A glutamate projects from a helix of the Mu-like prophage FluMu N-terminal domain-containing protein of Alphaproteobacteria, about one turn from a pair of threonines. An antibody Fv was designed against this surface. All structures and outcomes below are model predictions, untested by experiment.

Target: MTGKFLIAATVAAGFWRCGRHFTESGIVVDGSDFTEEQWERLKAEAKLRVEEVPEDDDAGPDERAVRIAEGITTLSAEDFQRDGKPKLDSLNALLGDELGKITGAERDAVWRVVKEGGFEAPTASS

Starting Fv: VH: EVQLVESGGGLVQPGGSLRLSCAASGFDIEKSWMHWVRQAPGKGLEWVGALLFGDYRTYNSNLKSRFTISRDTSKNTVYLQMNSLRAEDTAVYYCARGLNPGGPNNFDYWGQGTLVTVSS VL: DIQMTQSPSSLSASVGDRVTITCRASESIRRLLSWYQQKPGKAPKLLIYNANTLQSGVPSRFSGSGSGTDFTLTISSLQPEDFATYYCKQYRYSPPTFGQGTKVEIK

Here is the predicted structure of the unmutated complex.
């Protein structure tokens, strides 16, 4: 078995199987924690619920893009252009020492994702 | 009414794993920056990680290799998967929502927390 | 990681007193700092963000000031409900980091 799995007892007291105690809230295990024979026993047990944990395949945007996204969210209202994009000079002033020069293409790509994800730029404060 | 409810905490042995859940109501988690913050008993607060806008994830680098954040938008729920747990991971774990607008690293709503105890 | 140092670690004051709590960052964080209040057994509550912006619903007796490395939370007239631990948090650098807390006790 590959991946991550939540195994939860269907009873409040929990349930022992394959050398592990599974709680009602569940324990997440690696697919490699058990043999194929043990997995057959775990899946067949009526007092256990086995659920595949969604892998976060989308957690793999490169760390540079994530850091740019974080930086965008810390900008002040004056650091955004009239079209709503973060100003490139402002991003480079904030992050350039850490990341090196951020290009307009990088800014645009990250901005599209962040904006579509629901980020709202701050309004001017007094 | 905005509400966040954590669950999934409990007693676990060192080296074990747990998945925490944060069920949200009153807003859509896919439109929010969602955070996990922990507090060891009698101690201060430590940021664990966040699910950013656009499905970006960021983690406290001290925890990154062992902890993963995910979500299920159909259940309006964020998860914290914790692996290779150690005694120092014993804490109350909170989920929190970031302000939007207003700077999503400023946490306007918090859940009640769920206790994770890592002990032999 | 950026260290946030709060002073004092604890204090006692009377109702009506002016209370000042400081927070110092190990590097400049510009104004990217927030203050939280936490009562025993409860989650923290946001008071102030961006160093000096008062969160909606927070009483005006709370104020924040500072930039760079030195920041202050002021309670102009301490009330009985202000008994709590106060935390600052920086968010210019990843990971965001909290101060160790300042416990305010009412005499």
């Amino acid at each position: 078995m590959t991946g991550k799995f939540l195994i939860a007892a269907t009873v409040a007291a929990g349930f022992w199987r394959c050398g592990r105690h599974f709680t009602e809230s569940g324990i997440v295990v690696d697919g490699s924690d058990f043999t194929e024979e043990q997995w057959e026993r775990l899946k067949a047990e009526a007092k256990l619920r086995v659920e595949e944990v969604p892998e976060d395949d989308d957690a793999g945007p490169d760390e540079r893009a994530v850091r740019i996204a974080e930086g965008i969210t810390t900008l002040s209202a004056e650091d955004f252009q009239r079209d709503g994009k973060p100003k490139l000079d402002s991003l480079n002033a904030l992050l350039g020492d850490e990341l090196g020069k951020i290009t307009g293409a990088e800014r645009d790509a990250v901005w599209r994702v962040v904006k579509e994800g629901g980020f709202e730029a701050p309004t001017a404060s007094s | 009414e905005v509400q966040l409810v954590e669950s999934g905490g409990g007693l676990v042995q060192p080296g074990g794993s747990l998945r925490l859940s944060c069920a949200a109501s009153g807003f859509d988690i896919e439109k929010s920056w969602m955070h996990w913050v922990r507090q060891a008993p009698g101690k201060g607060l430590e940021w664990v990680g966040a699910l950013l806008f656009g499905d970006y994830r960021t983690y406290n680098s001290n925890l990154k290799s062992r902890f993963t954040i995910s979500r299920d938008t159909s259940k309006n729920t964020v998860y914290l998967q914790m692996n290779s747990l150690r005694a120092e991971d014993t804490a109350v774990y909170y989920c929190a929502r970031g302000l939007n607008p207003g700077g999503p690293n400023n946490f306007d709503y918090w859940g009640q927390g769920t206790l994770v105890t890592v002990s032999s | 990681d950026i260290q946030m140092t709060q002073s004092p670690s604890s204090l006692s004051a009377s109702v009506g007193d002016r209370v000042t709590i400081t927070c110092r960052a190990s590097e400049s964080i510009r104004r990217l700092l927030s203050w939280y209040q936490q009562k025993p057994g409860k989650a923290p509550k946001l008071l102030i963000y961006n160093a000096n912006t008062l969160q909606s619903g927070v009483p005006s007796r709370f104020s924040g000031s500072g930039s760079g490395t030195d920041f202050t939370l002021t309670i102009s007239s301490l009330q009985p409900e202000d008994f709590a631990t106060y935390y600052c948090k920086q968010y210019r650098y990843s990971p965001p980091t909290f101060g160790q807390g300042t416990k305010v006790e009412i005499k």

Numbering is sequential along each chain. HC and LC mark the antibody's heavy and light chains, and residues without either prefix belong to the target. Each mutant was made from, and compared with, the best design so far, called the parent.

At the start, HC W33, HC L52 and HC T58 surrounded the glutamate, E70. HC F53 and HC Y56 covered a largely nonpolar patch including V66, V113, V114 and F119, while CDR-H3 reached T73 and the loop around E120.

## Mutant 1: HC N100S

By the model's reckoning, HC N100S was a far weaker binder than the parent. The CDR-H3 asparagine had lain against E120 and hydrogen-bonded to the backbone of G118 and E120. Serine may have been too short to do so, although the mutant could not be placed reliably on the target.

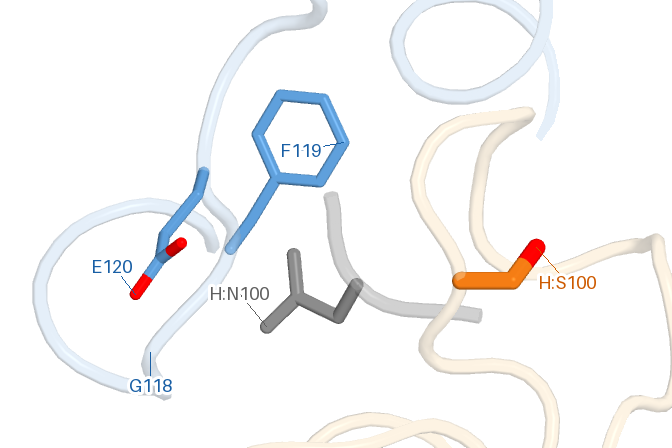
HC N100S overlaid on the parent's pose near G118, F119 and E120, with the old side chain gray, the new one orange and target residues blue. Dashes in these pictures mark polar contacts in a single prediction; a bond that most other predictions lack is treated as absent in the text.

## Mutant 2: HC Y56L and R57T

The HC Y56L/R57T mutant behaved in the model as a compromised binder. In CDR-H2, the tyrosine had covered P61, V66, A69 and V113, and the arginine had rested on A59. Their smaller replacements only grazed the region around D62 and V66. The antibody shifted, and HC F53 left F119. Losing the broad aromatic ring was a plausible cause, but neither substitution was tested alone.

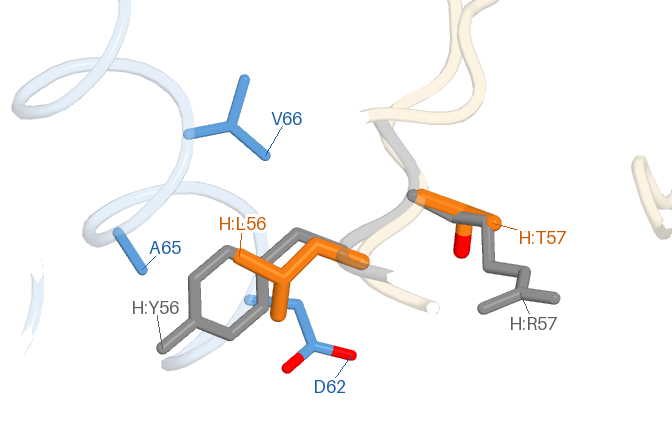
HC Y56L and R57T near D62, A65 and V66, with the parent overlaid on the new pose.

## Mutant 3: HC P101T

Following HC P101T, the target was predicted to be bound far worse than by the parent. The proline had packed against E120, and the mutant had no dependable binding geometry. Because proline restricts the backbone, it may have helped shape CDR-H3 in this parent.

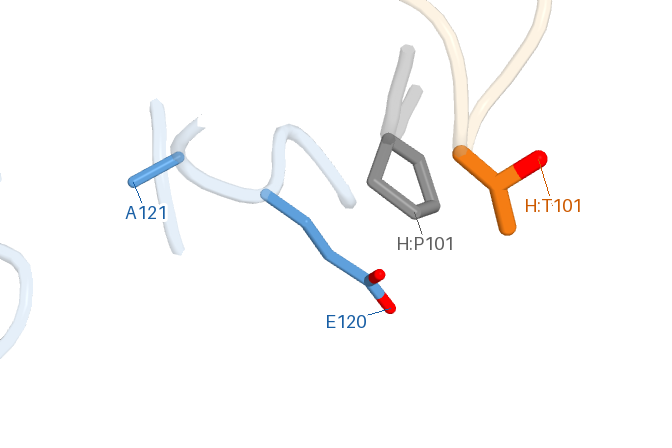
HC P101T near E120 and A121.

## Mutant 4: HC P104E and LC L32F

As modelled, the HC P104E/LC L32F mutant bound far more weakly than the parent. The CDR-H3 proline had rested on T73 and the CDR-L1 leucine on T74. No credible complex emerged. Added charge or bulk beside the threonines could have been responsible.

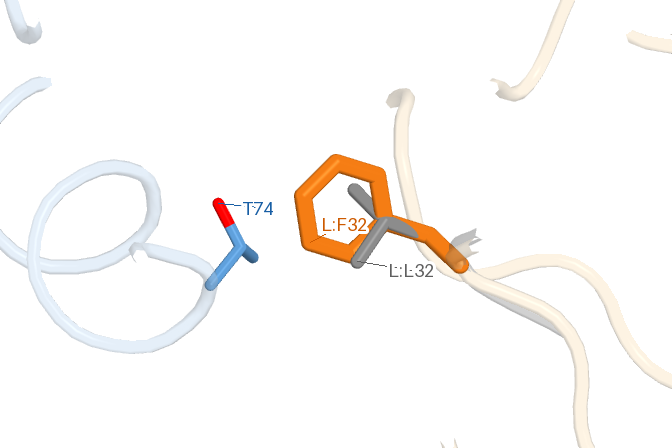
LC L32F overlaid on the parent's pose near T74.

## Mutant 5: HC P101Q and LC R30L

The HC P101Q/LC R30L mutant behaved as a poorer binder in the prediction. Glutamine only brushed E120 and P122, where proline had packed against E120. In CDR-L1, the arginine's light contact with A93 and L94 became an equally light leucine contact with L94. The antibody moved and HC F53 lost F119, suggesting a looser fit along the target loop.

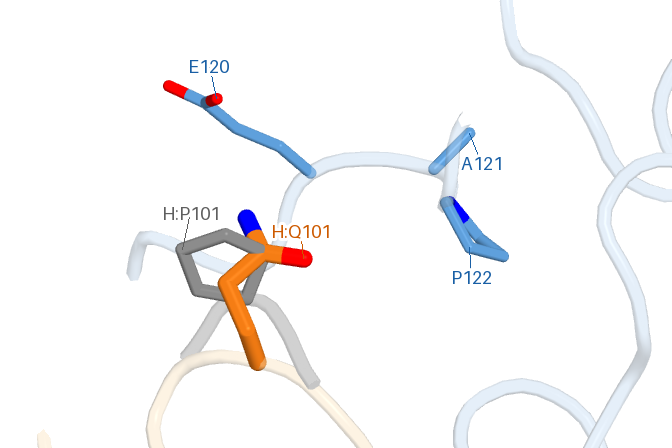
HC P101Q near E120, A121 and P122.

## Mutant 6: HC P101F

After HC P101F, the target was expected to be bound much less well. Exchanging the compact proline against E120 for a large aromatic group left the antibody's position uncertain. Extra hydrophobic surface apparently could not replace what proline supplied here.

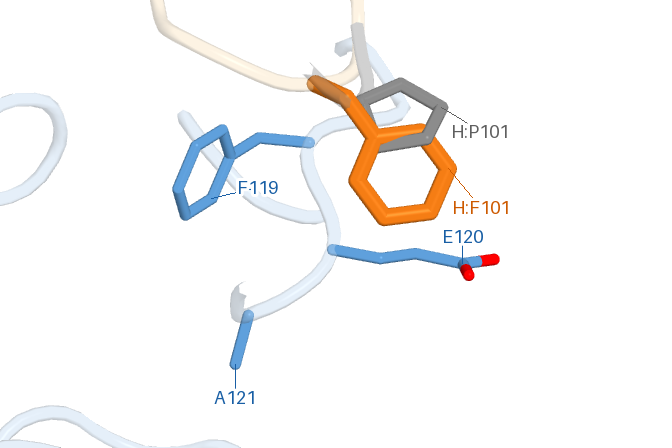
HC P101F near F119, E120 and A121.

## Mutant 7: HC P104S

The model judged HC P104S a stronger binder than the parent. Serine packed against T73, as proline had, while the antibody settled into a new position. The contacts did not explain the gain, though a small residue with a freer backbone may have eased the fit. This mutant became the parent.

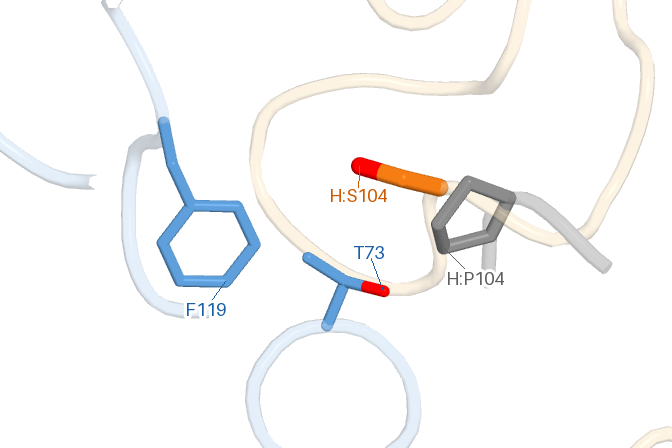
HC P104S near T73 and F119.

## Mutant 8: HC S104Q

HC S104Q behaved computationally as a weakened binder. Glutamine still packed against T73, but the antibody shifted. HC W33 gained A69 and LC R30 gained L94, whereas HC F53 lost T73 and G118. The longer side chain probably displaced useful packing, so the serine was kept.

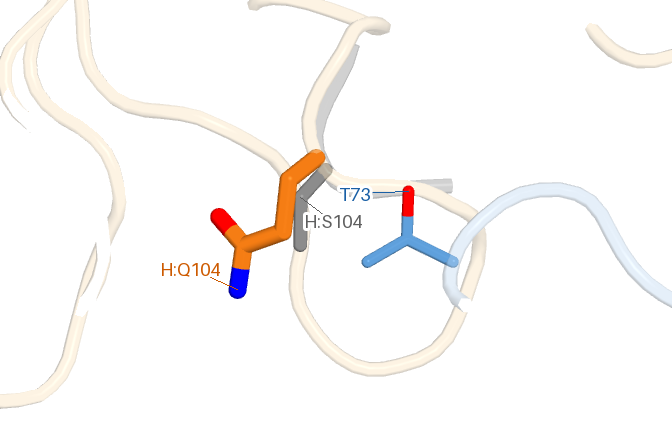
HC S104Q near T73, with the parent overlaid on the new pose.

## Mutant 9: HC L52R and D55Y

With HC L52R and D55Y, predicted binding fell far below the parent's. The leucine had packed against E70, while the aspartate had made no lasting contact. Arginine might seem a natural partner for glutamate, yet the model found no convincing arrangement. Either larger residue could have crowded CDR-H2.

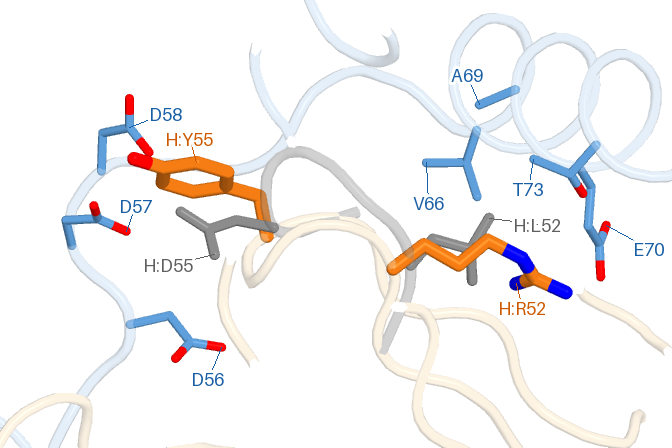
HC L52R and D55Y overlaid on the parent's pose near D56, D57, D58, V66, A69, E70 and T73.

## Mutant 10: HC S32W, G54S and N105W

By the model's estimate, HC S32W/G54S/N105W was a much weaker binder. The original residues, one in each heavy-chain CDR, had only skimmed the target: serine at G117, glycine at V113 and G117, and asparagine at T74. The mutant could not be positioned with confidence. Light contact evidently did not guarantee room for larger side chains.

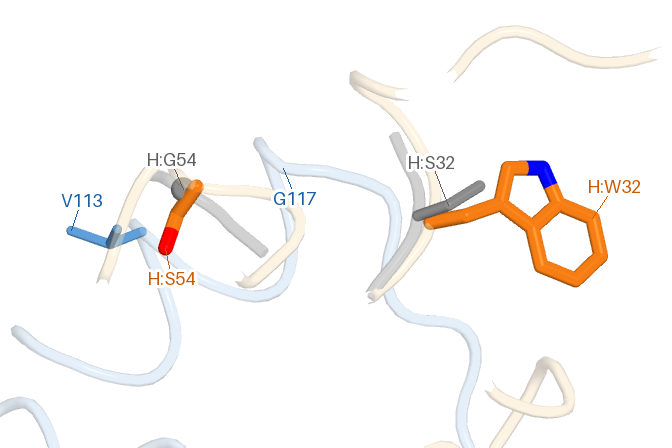
HC G54S and S32W overlaid on the parent's pose near V113 and G117.

## Mutant 11: HC G103S and N105Q

The HC G103S/N105Q mutant behaved as an improved binder in the model. Where glycine had only grazed T73, serine formed a backbone-to-backbone hydrogen bond with it. Glutamine, like asparagine, touched T74 lightly. The new bond did not involve the serine hydroxyl, so any benefit may have come through loop shape. The substitutions were not separated, and both were carried forward.

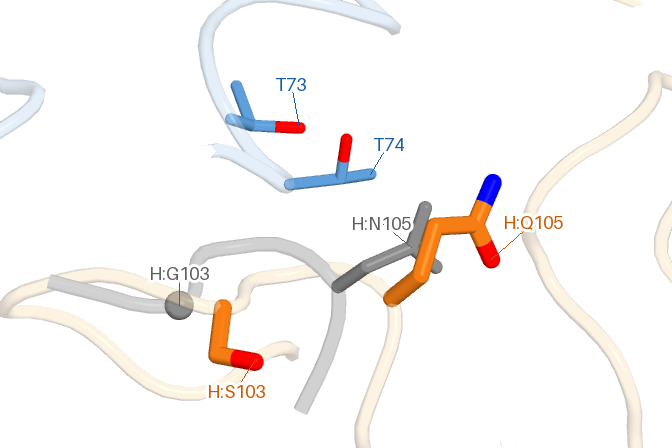
HC N105Q and G103S near T73 and T74.

## Mutant 12: HC P101R and LC R92Q

Following HC P101R and LC R92Q, the target was predicted to be held far less tightly. Despite its complementary charge, the new arginine lost proline's contact with E120 and found no stable partner. The CDR-L3 glutamine preserved a hydrogen bond to R67, which needed only the antibody's backbone. As the Fv shifted, HC W33 gained A69, but HC F53 lost T73 and G118 and HC T58 lost its hydrogen bond to E70. These distant losses probably contributed.

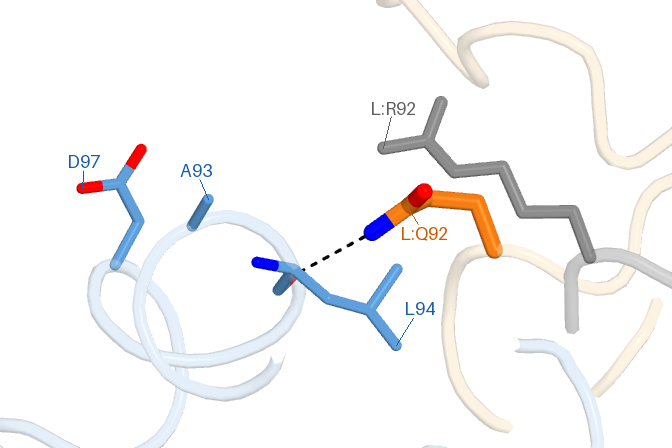
LC R92Q near A93, L94 and D97.

## Mutant 13: HC E30T, P101N and S103T

According to the model, HC E30T/P101N/S103T bound much more weakly than the parent. HC position 30 lost its faint contact with G117, and HC N101 merely brushed G118 instead of packing against E120. HC T103 lacked the serine's backbone bond to T73. HC T58 also released E70, and HC N100 lost its bond to G118. The effect could not be assigned to one substitution.

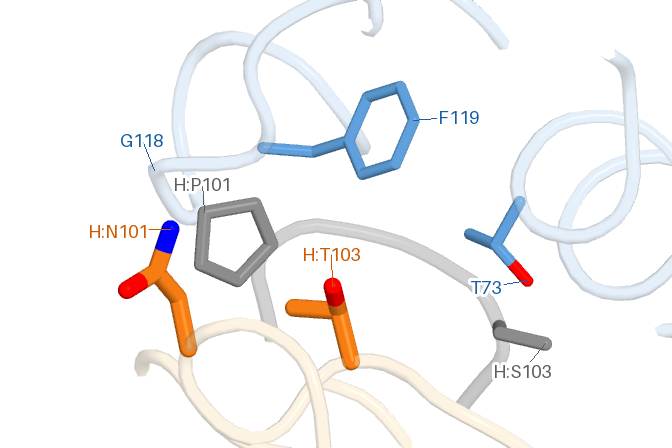
HC P101N and S103T near T73, G118 and F119, with the parent overlaid on the new pose.

## Mutant 14: HC N100S

In the current parent, HC N100S behaved as a poorer predicted binder. Asparagine had packed against F119 and bonded to the backbone of G118 and E120, whereas serine scarcely reached E120. The penalty was smaller than in mutant 1, perhaps because CDR-H3 now had more support at T73.

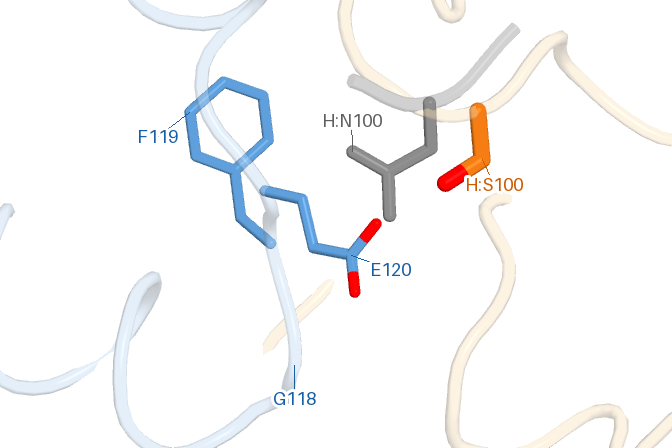
HC N100S near G118, F119 and E120.

## Mutant 15: HC W33V, T58S and P101T

After HC W33V, T58S and P101T, the target was predicted to be bound better than by the parent. HC V33 kept tryptophan's contact with T73 but not with E70. HC S58 retained the hydrogen bond to E70 without threonine's packing. HC T101 left E120 and skimmed P122 through S125.

The antibody repositioned: HC Y56 reached V110, and HC S103 packed against T74 and bonded to its backbone. HC F53 gave up G117, and HC N100 lost its bonds to G118 and E120. Smaller residues around E70 may have allowed this new fit. HC P101T had been very unfavorable alone in the starting design, so its effect probably depended on its surroundings. All three substitutions were kept.

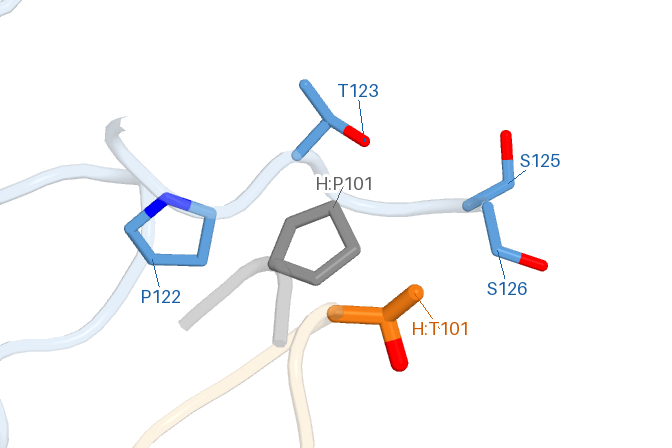
HC P101T near P122, T123, S125 and S126, with the parent overlaid on the new pose.

## What the target favored

Mutant 15 was the best design, with a confidently modelled interface and far better predicted binding than the start. It carried HC W33V, T58S, P101T, G103S, P104S and N105Q.

Final Fv: VH: EVQLVESGGGLVQPGGSLRLSCAASGFDIEKSVMHWVRQAPGKGLEWVGALLFGDYRSYNSNLKSRFTISRDTSKNTVYLQMNSLRAEDTAVYYCARGLNTGSSQNFDYWGQGTLVTVSS VL: DIQMTQSPSSLSASVGDRVTITCRASESIRRLLSWYQQKPGKAPKLLIYNANTLQSGVPSRFSGSGSGTDFTLTISSLQPEDFATYYCKQYRYSPPTFGQGTKVEIK

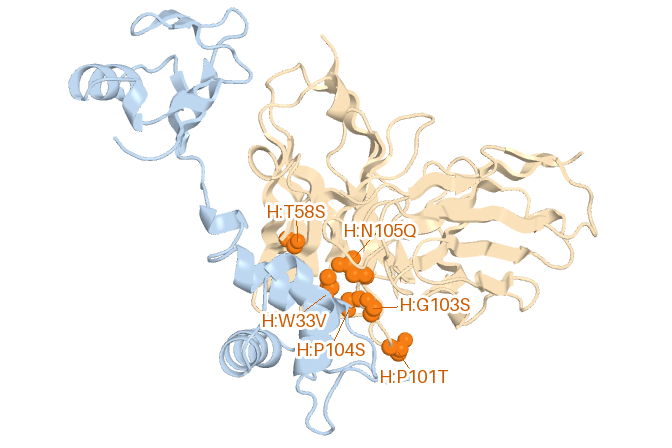
The final complex, with the target pale blue, the antibody pale orange and side chains that differ from the start shown as orange spheres.

The predictions favored aromatic residues over the nonpolar patch, with HC F53 on T73, V114, G118 and F119, and HC Y56 on A65, V66, A69, V110, V113 and V114. E70 suited leucine packing from HC L52 and hydrogen bonds from the small HC S58 and LC S94. The threonine pair suited modest side chains: HC S103 and HC S104 supplied packing and hydrogen bonds to its backbone, flanked by HC V33 and HC Q105.

Charged and polar residues completed the interface. Framework HC K64 formed a salt bridge with E63, LC R92 and LC Y93 engaged D97, and LC R30 bonded to the backbone of A93.

The predictions argued against a long side chain at HC 104 and, from combined substitutions only, against shrinking HC Y56 or adding bulk at HC 32, 52 and 55. Replacing HC N100 or HC P101 alone was unfavorable while they engaged the E120 loop. Those contacts became dispensable in a mutant that gained packing at V110 and T74.